Researcher: Which surface of this Acinetobacter DUF4274 domain-containing protein does our 93-residue minibinder cover?

Target: MQQLELLIQFVWSEYLHQASSEDLYQSVISCNWDSNNQLLDWIIQDQTVDRAVLLAVYWMSDPTFAKQYLNRDEFLAKDSWYVNTFDFIENLEEKYIRGFWYKNEIAFNPAHDQDGIDWTMTYDKSKVLRPIPEQMCIALAGKKNVSQCRFSGRSDGVMEL

Starting binder: MRFRRRRISRERRQELLDEAEAQFLEEIENDDGIDDEEQKRELKKFLKEIFRAAKEDEDKEDVLELMEQFLERFPGDRKIVVRFLFFILIIYL

The predicted pose of the binder on its target:
Amino acid sequence: MQQLELLIQFVWSEYLHQASSEDLYQSVISCNWDSNNQLLDWIIQDQTVDRAVLLAVYWMSDPTFAKQYLNRDEFLAKDSWYVNTFDFIENLEEKYIRGFWYKNEIAFNPAHDQDGIDWTMTYDKSKVLRPIPEQMCIALAGKKNVSQCRFSGRSDGVMEL
Amino acid sequence: MRFRRRRISRERRQELLDEAEAQFLEEIENDDGIDDEEQKRELKKFLKEIFRAAKEDEDKEDVLELMEQFLERFPGDRKIVVRFLFFILIIYL
Repeated sequence: MQQLELLIQFVWSEYLHQASSEDLYQSVISCNWDSNNQLLDWIIQDQTVDRAVLLAVYWMSDPTFAKQYLNRDEFLAKDSWYVNTFDFIENLEEKYIRGFWYKNEIAFNPAHDQDGIDWTMTYDKSKVLRPIPEQMCIALAGKKNVSQCRFSGRSDGVMEL
Repeated sequence: MRFRRRRISRERRQELLDEAEAQFLEEIENDDGIDDEEQKRELKKFLKEIFRAAKEDEDKEDVLELMEQFLERFPGDRKIVVRFLFFILIIYL
């Protein structure tokens, strides 16, 4: 237990000094977020993180979850168990729109991601009380395509290892 | 935080580990910074053992000990080793 914490802290510290945008993107979208909250907390605080990482995290986090409530007070009254996740999504959205992250090397289209998923159409619109801002719907046209997780034998670019 | 994200199946997680292993072994082979063939073979051997242990769900403490040994055994290759360990840790946990 103490050994695990020391190993993780060392590897984490060393990795962050060298991670490419591609490596970070691949790591973030491949991991179990519930077990790796520290990685998510890190990417939301560091302005040098590629915008594609943040936009992908936003859309894959089910952002309409927060939009089912008029405000934070209503959320706390009805669904307080997820308050940290509510705050994370709303903070990411706000920071993304104001331009906190400026680097864009990786392509990401919320309406047609690397696996062909249209994240903009996956939510139940009848439950949404606040719109997702148009700024979050703009595709990122970065120079790099991170498709290194493709399974061999697939021709359509759907998710790979 | 708890997220409402689609969970990757156990079979899919296994496929991710297999692909990551193949990718990392290729990276070792093609790394111009590792100019000793015996060093490359030893790196691959350790990496394969860690992936085997992770895929077979060995005792968590045993898998972590292998990772620590990997880091300590190859101090001159720390950059590549740290990248591999980070990726394995975030998938394994």

Modeller: The binder's third and fourth helices lie along the target's first helix and reach Asp23 and Ser27. Its N-terminal loop covers target Trp33, Leu40 and Phe88, and its first helix meets target Phe151. All structures here, and every gain, loss or tie, are computed rather than measured.

Researcher: The first trial mutates binder Glu19 to Arg and Leu89 to Tyr. What happens?

Modeller: Predicted binding is greatly reduced, with no reliable pose. Glu19 only grazes target Arg150, while Leu89 rests on target Val11. Charge repulsion or crowding could be responsible.

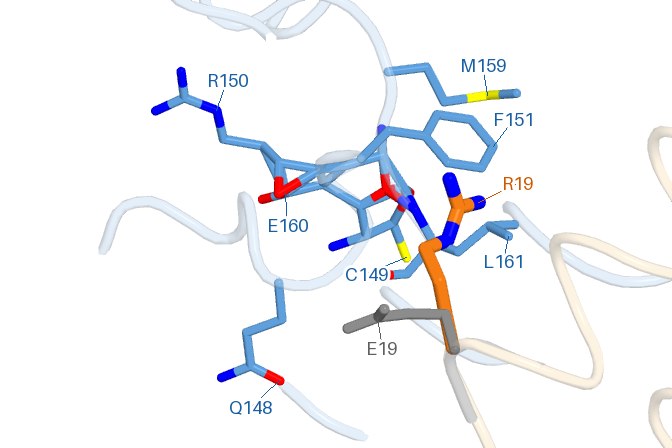
Glu19 to Arg, overlaid on the earlier pose near Arg150 and Phe151, with the old side chain gray, the new orange and target residues blue. The close-ups each come from a single predicted structure, whose polar contacts are dashed; only those that persist from model to model count as bonds in the text.

Researcher: What about Arg5 to Asn, Glu19 to Asp, Leu64 to Met and Arg78 to Gln?

Modeller: This is expected to be a much weaker binder, and its placement is uncertain. Arg5 normally hydrogen-bonds to the target backbone at Ile29 and Cys31, which shorter Asn may not reach. The contacts of Leu64 and Arg78 with target Leu4 and Phe10 are also at stake.

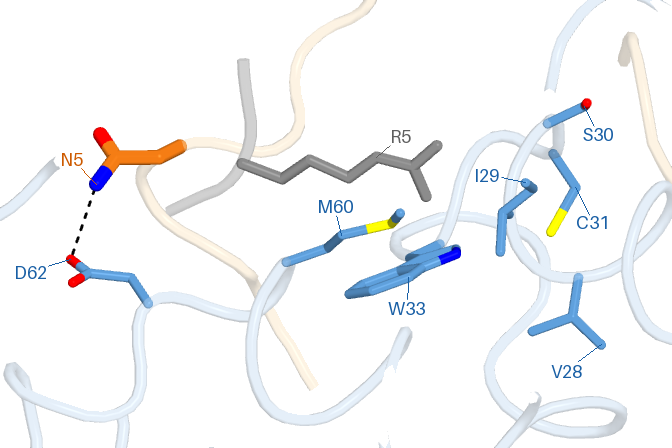
Arg5 to Asn beside target Ile29, Cys31 and Trp33.

Researcher: And Leu16 to Ile with Arg83 to His?

Modeller: The pair is predicted to impair binding severely, leaving no trustworthy pose. Leu16 is peripheral, but Arg83 lies against target Tyr15 and forms a salt bridge with Asp23. Shorter, mostly neutral His probably cannot replace that bridge.

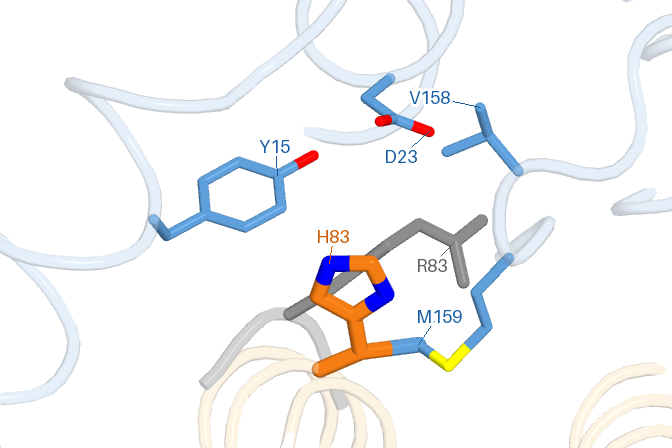
Arg83 to His near target Tyr15 and Asp23.

Researcher: Phe3 to Tyr and Ile90 to Tyr?

Modeller: Predicted binding falls sharply, and no clear pose emerges. Phe3 nestles among target Trp33, Leu40 and Phe88, and Ile90 against Ser27, Cys31 and Asn36. Either site may lack room for Tyr.

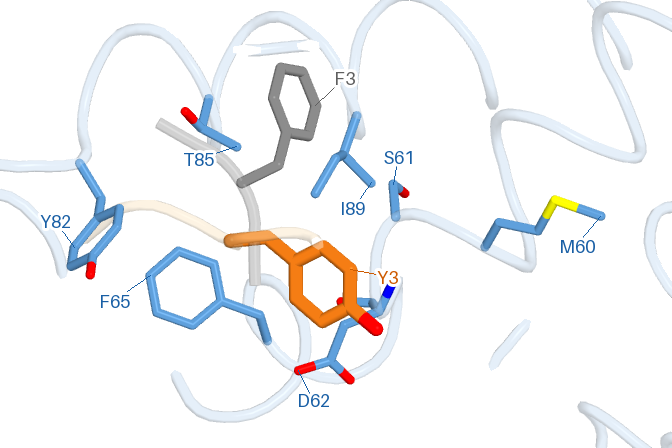
Phe3 to Tyr, overlaid on the earlier pose near target Ser61 and Thr85.

Researcher: How do Arg6 to Met, Met67 to Phe, Phe87 to Met and Leu89 to Phe fare?

Modeller: Predicted binding is reduced. Met87 adds contact with target Phe151, but Phe89 loses target Val11, and binder Phe86 leaves target Ser27. Positions 6 and 67 stay marginal, so a poorer fit along the fourth helix is plausible.

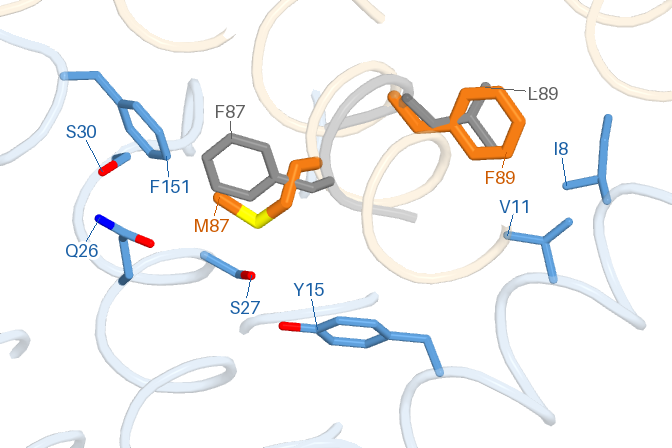
Phe87 to Met and Leu89 to Phe near target Val11, Ser27 and Phe151.

Researcher: Next, Arg2 to Pro, Arg5 to Phe, Glu19 to Ala and Arg83 to His?

Modeller: We expect a weaker binder, in a shifted pose. Pro2 loses the backbone hydrogen bond to target Thr85, Phe5 those to Ile29 and Cys31, and His83 the bridge to Asp23. New contacts, including Ala19 with target Cys149, apparently do not compensate.

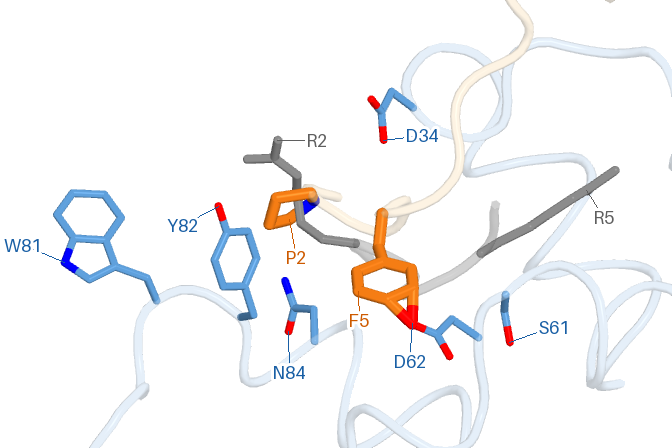
Arg5 to Phe and Arg2 to Pro near target Ser61 and Tyr82, with the old binder overlaid on the new pose.

Researcher: Met1 to Arg with Phe87 to Tyr?

Modeller: Predicted binding is essentially unchanged. Arg1 trades contact with target Leu40 for a salt bridge with Asp41, and Tyr87 reaches target Phe151. Binder Arg83 loses its bridge to target Asp23, so gains and losses may cancel. The starting design remains the running best.

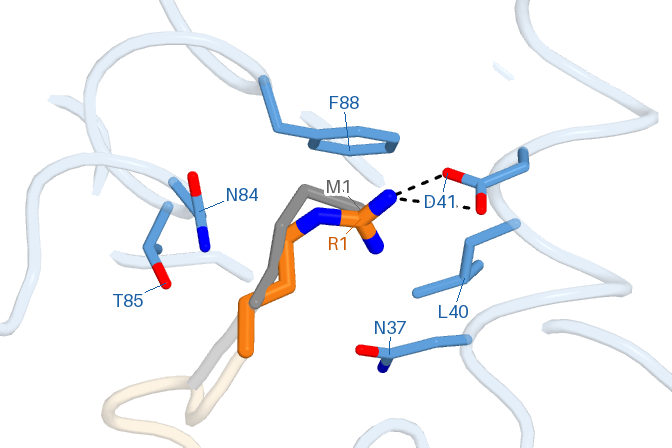
Met1 to Arg near target Asn37, Leu40 and Asp41.

Researcher: What of Arg12 to Gln, with Leu16 to Gly, Leu64 to Gln and Leu85 to Gln?

Modeller: These are predicted to impair binding heavily, and the pose is unresolved. Leu64 and Leu85 meet target Leu4 and Val11, greasy partners that may suit Gln poorly. Gly could also loosen the binder's first helix.

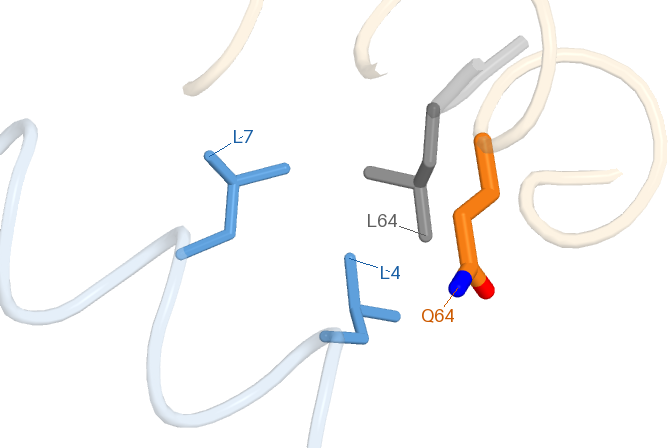
Leu64 to Gln beside target Leu4 and Leu7.

Researcher: Phe3 to Gln, Ile8 to Tyr, Leu64 to Gln and Lys79 to Ala?

Modeller: A far weaker binder is expected, without a dependable pose. Losing the Phe3 ring from its largely hydrophobic pocket is a likely contributor, though the mutations at 64 and 79 also alter contacts, with target Leu4 and Gln18.

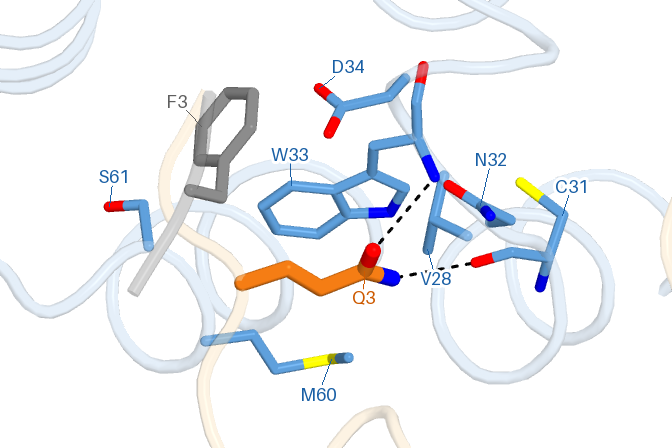
Phe3 to Gln near target Trp33 and Asp34.

Researcher: Lys60 to Asp and Phe87 to Lys?

Modeller: Predicted binding is improved, and this becomes the running best. Where Phe87 simply leans on target Ser27, Lys hydrogen-bonds to it, forms a salt bridge with Asp23 and touches Phe151. Asp60 makes no lasting contact, which suggests that Lys87 contributes more, although neither is tested alone.

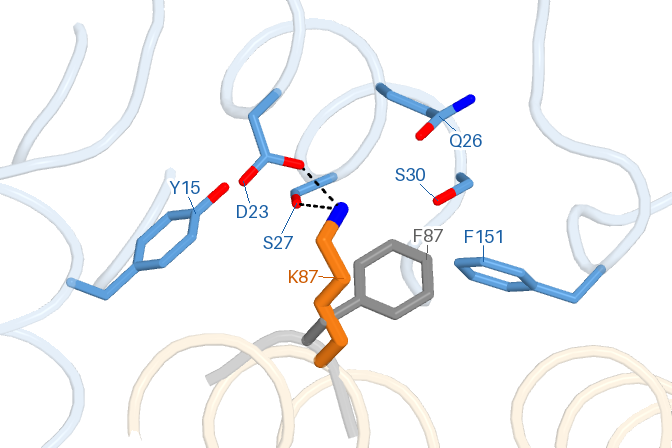
Phe87 to Lys among target Asp23, Ser27 and Phe151.

Researcher: On that new background, Glu19 to Phe and Phe86 to Gln?

Modeller: Predicted binding is much reduced. Position 19 loses the contact it now has with target Phe151. Phe86 sits among target Trp12, Tyr15, Ser27 and Leu39; Gln hydrogen-bonds to Ser27 but gives up Leu39. Binder Ile90 also loses its backbone hydrogen bond to target Asn36.

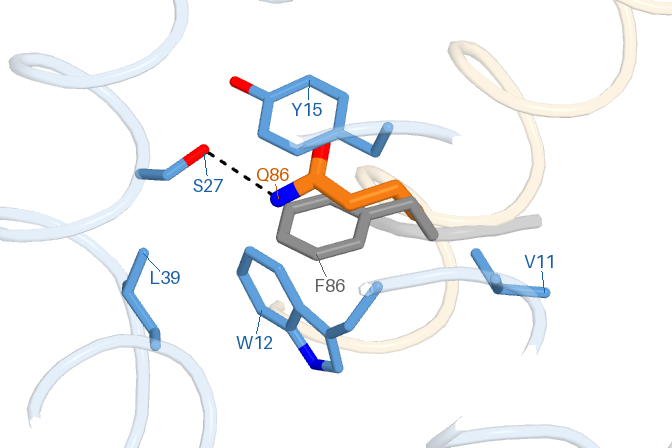
Phe86 to Gln among target Trp12, Tyr15 and Leu39.

Researcher: And Phe86 to Gln paired with Glu61 to Asp?

Modeller: This too is expected to be a much weaker binder. The same links to target Leu39 and Asn36 disappear, as does the bridge from Lys87 to target Asp23. Position 61 hardly engages the target, so the shared Gln86 is the likelier cause.

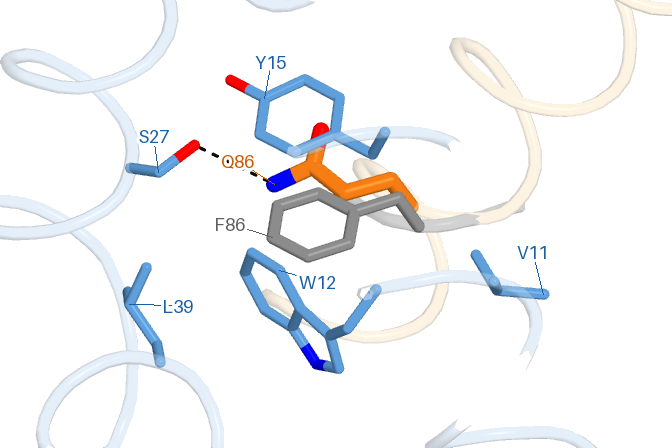
Phe86 to Gln near target Trp12, Ser27 and Leu39.

Researcher: How about Arg5 to Met, Arg6 to Glu, Glu19 to Tyr and Lys79 to Leu?

Modeller: Predicted binding stays about level, so the running best stands. Met5 keeps contact with target Trp33, and Leu79 keeps the hydrogen bond to Gln18, which uses backbone. Position 6 loses a salt bridge to target Glu160 and position 19 leaves Phe151, suggesting that those contacts are dispensable.

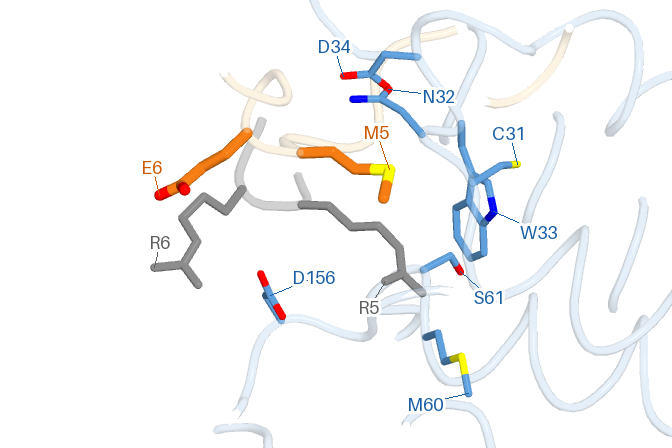
Arg5 to Met and Arg6 to Glu near target Asn32 and Trp33.

Researcher: Phe3 to Thr, Leu16 to Phe, Glu19 to Ser and Lys87 to Leu?

Modeller: The set is predicted to impair binding greatly, with no credible pose. Thr probably underfills the Phe3 pocket, and Leu cannot make Lys87's polar bonds to target Asp23 and Ser27. The other mutations change residues touching target Phe151.

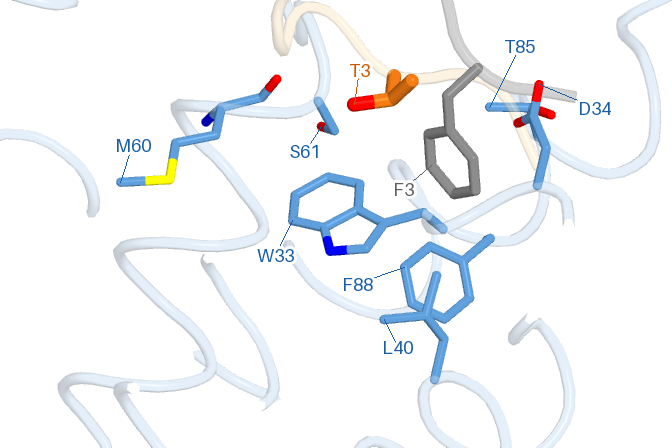
Phe3 to Thr, overlaid on the earlier pose near target Trp33, Leu40 and Phe88.

Researcher: Arg12 to Tyr, Glu19 to Gln, Lys79 to Asn and Phe86 to Met?

Modeller: Predicted binding drops steeply. Met86 loses target Ser27 and Leu39, Asn79 loses the hydrogen bond to Gln18, and binder Ile90 parts from target Asn36. The resemblance to Gln86 suggests that this site needs the ring's shape as well as hydrophobicity.

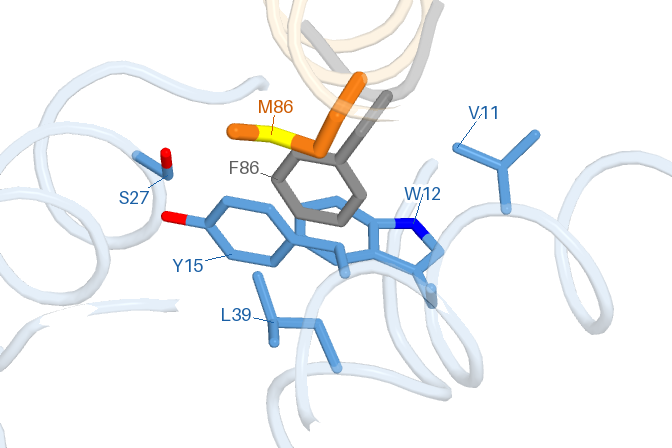
Phe86 to Met among target Val11, Trp12 and Tyr15.

Researcher: Met1 to Pro, Arg12 to Glu, Leu64 to Ala and Leu93 to Val?

Modeller: This is expected to be a stronger binder, and all four mutations carry forward. Pro1 meets target Trp81 instead of the Asn37 patch, Glu12 stays clear, and Val93 loses a backbone hydrogen bond to target Ser35. Ala64 swaps target Leu7 for Gln3, while binder Asp60 gains contact with target Leu4 and Glu65 hydrogen-bonds to Gln3. Smaller Ala may let the helices settle closer, but no mutation is isolated.

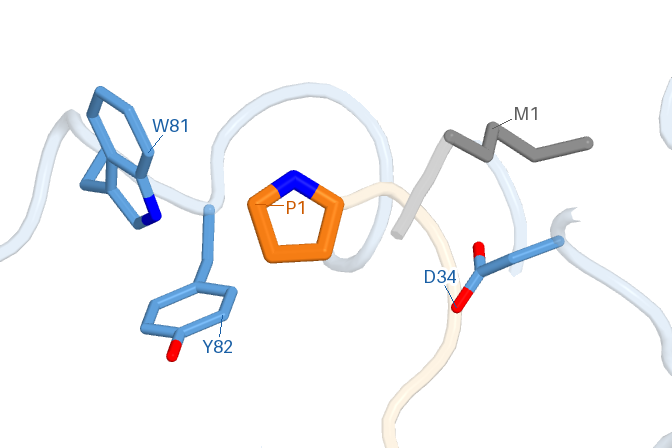
Met1 to Pro near target Trp81, with the old binder overlaid on the new pose.

Researcher: From there, Arg2 to His, Gln23 to Leu, Glu27 to Met and Met67 to Leu?

Modeller: Predicted binding is greatly reduced, and the binder cannot be placed reliably. Arg2 has a salt bridge with target Asp41 in the running best, which His would probably lose. Binder Gln23 and Met67 touch target Phe151 and Leu7, so the cause is uncertain.

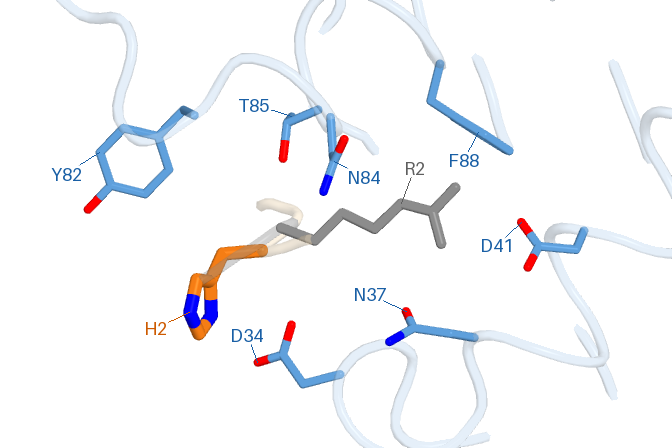
Arg2 to His near target Asp34, Asp41 and Thr85.

Researcher: Which design is best overall?

Modeller: The one combining Pro1, Glu12, Asp60, Ala64, Lys87 and Val93. It has a confidently modelled interface and is expected to be a much stronger binder than the start.

Final binder: PRFRRRRISREERQELLDEAEAQFLEEIENDDGIDDEEQKRELKKFLKEIFRAAKEDEDDEDVAELMEQFLERFPGDRKIVVRFLFKILIIYV

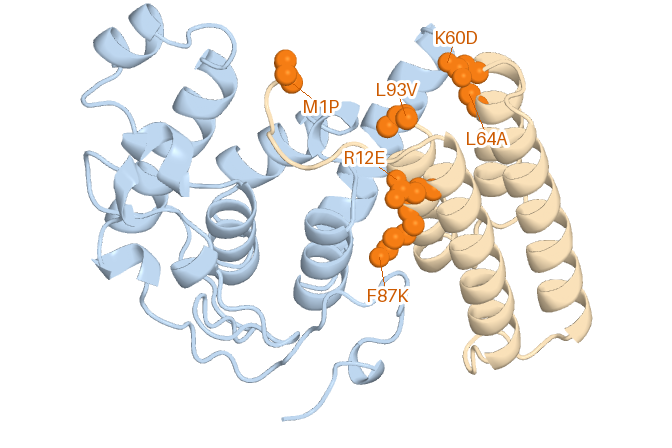
The final complex, with the target pale blue, the binder pale orange and mutated side chains as orange spheres.

Researcher: So what does this target want from a binder?

Modeller: The predictions favor Phe at binder position 3, against target Trp33, Leu40 and Phe88, and at 86, against Trp12, Tyr15 and Leu39. They favor aliphatic side chains at 85, 89 and 90, and long positive ones at 83 and 87 facing target Asp23, and probably at 2 facing Asp41. Small Ala suits position 64, while position 1 accepts varied side chains.

Avoid replacing either Phe, putting aromatic rings at 89 or 90, or shortening Arg83. Every trial changes several residues together, so these preferences are inferences, best supported at positions 3 and 86.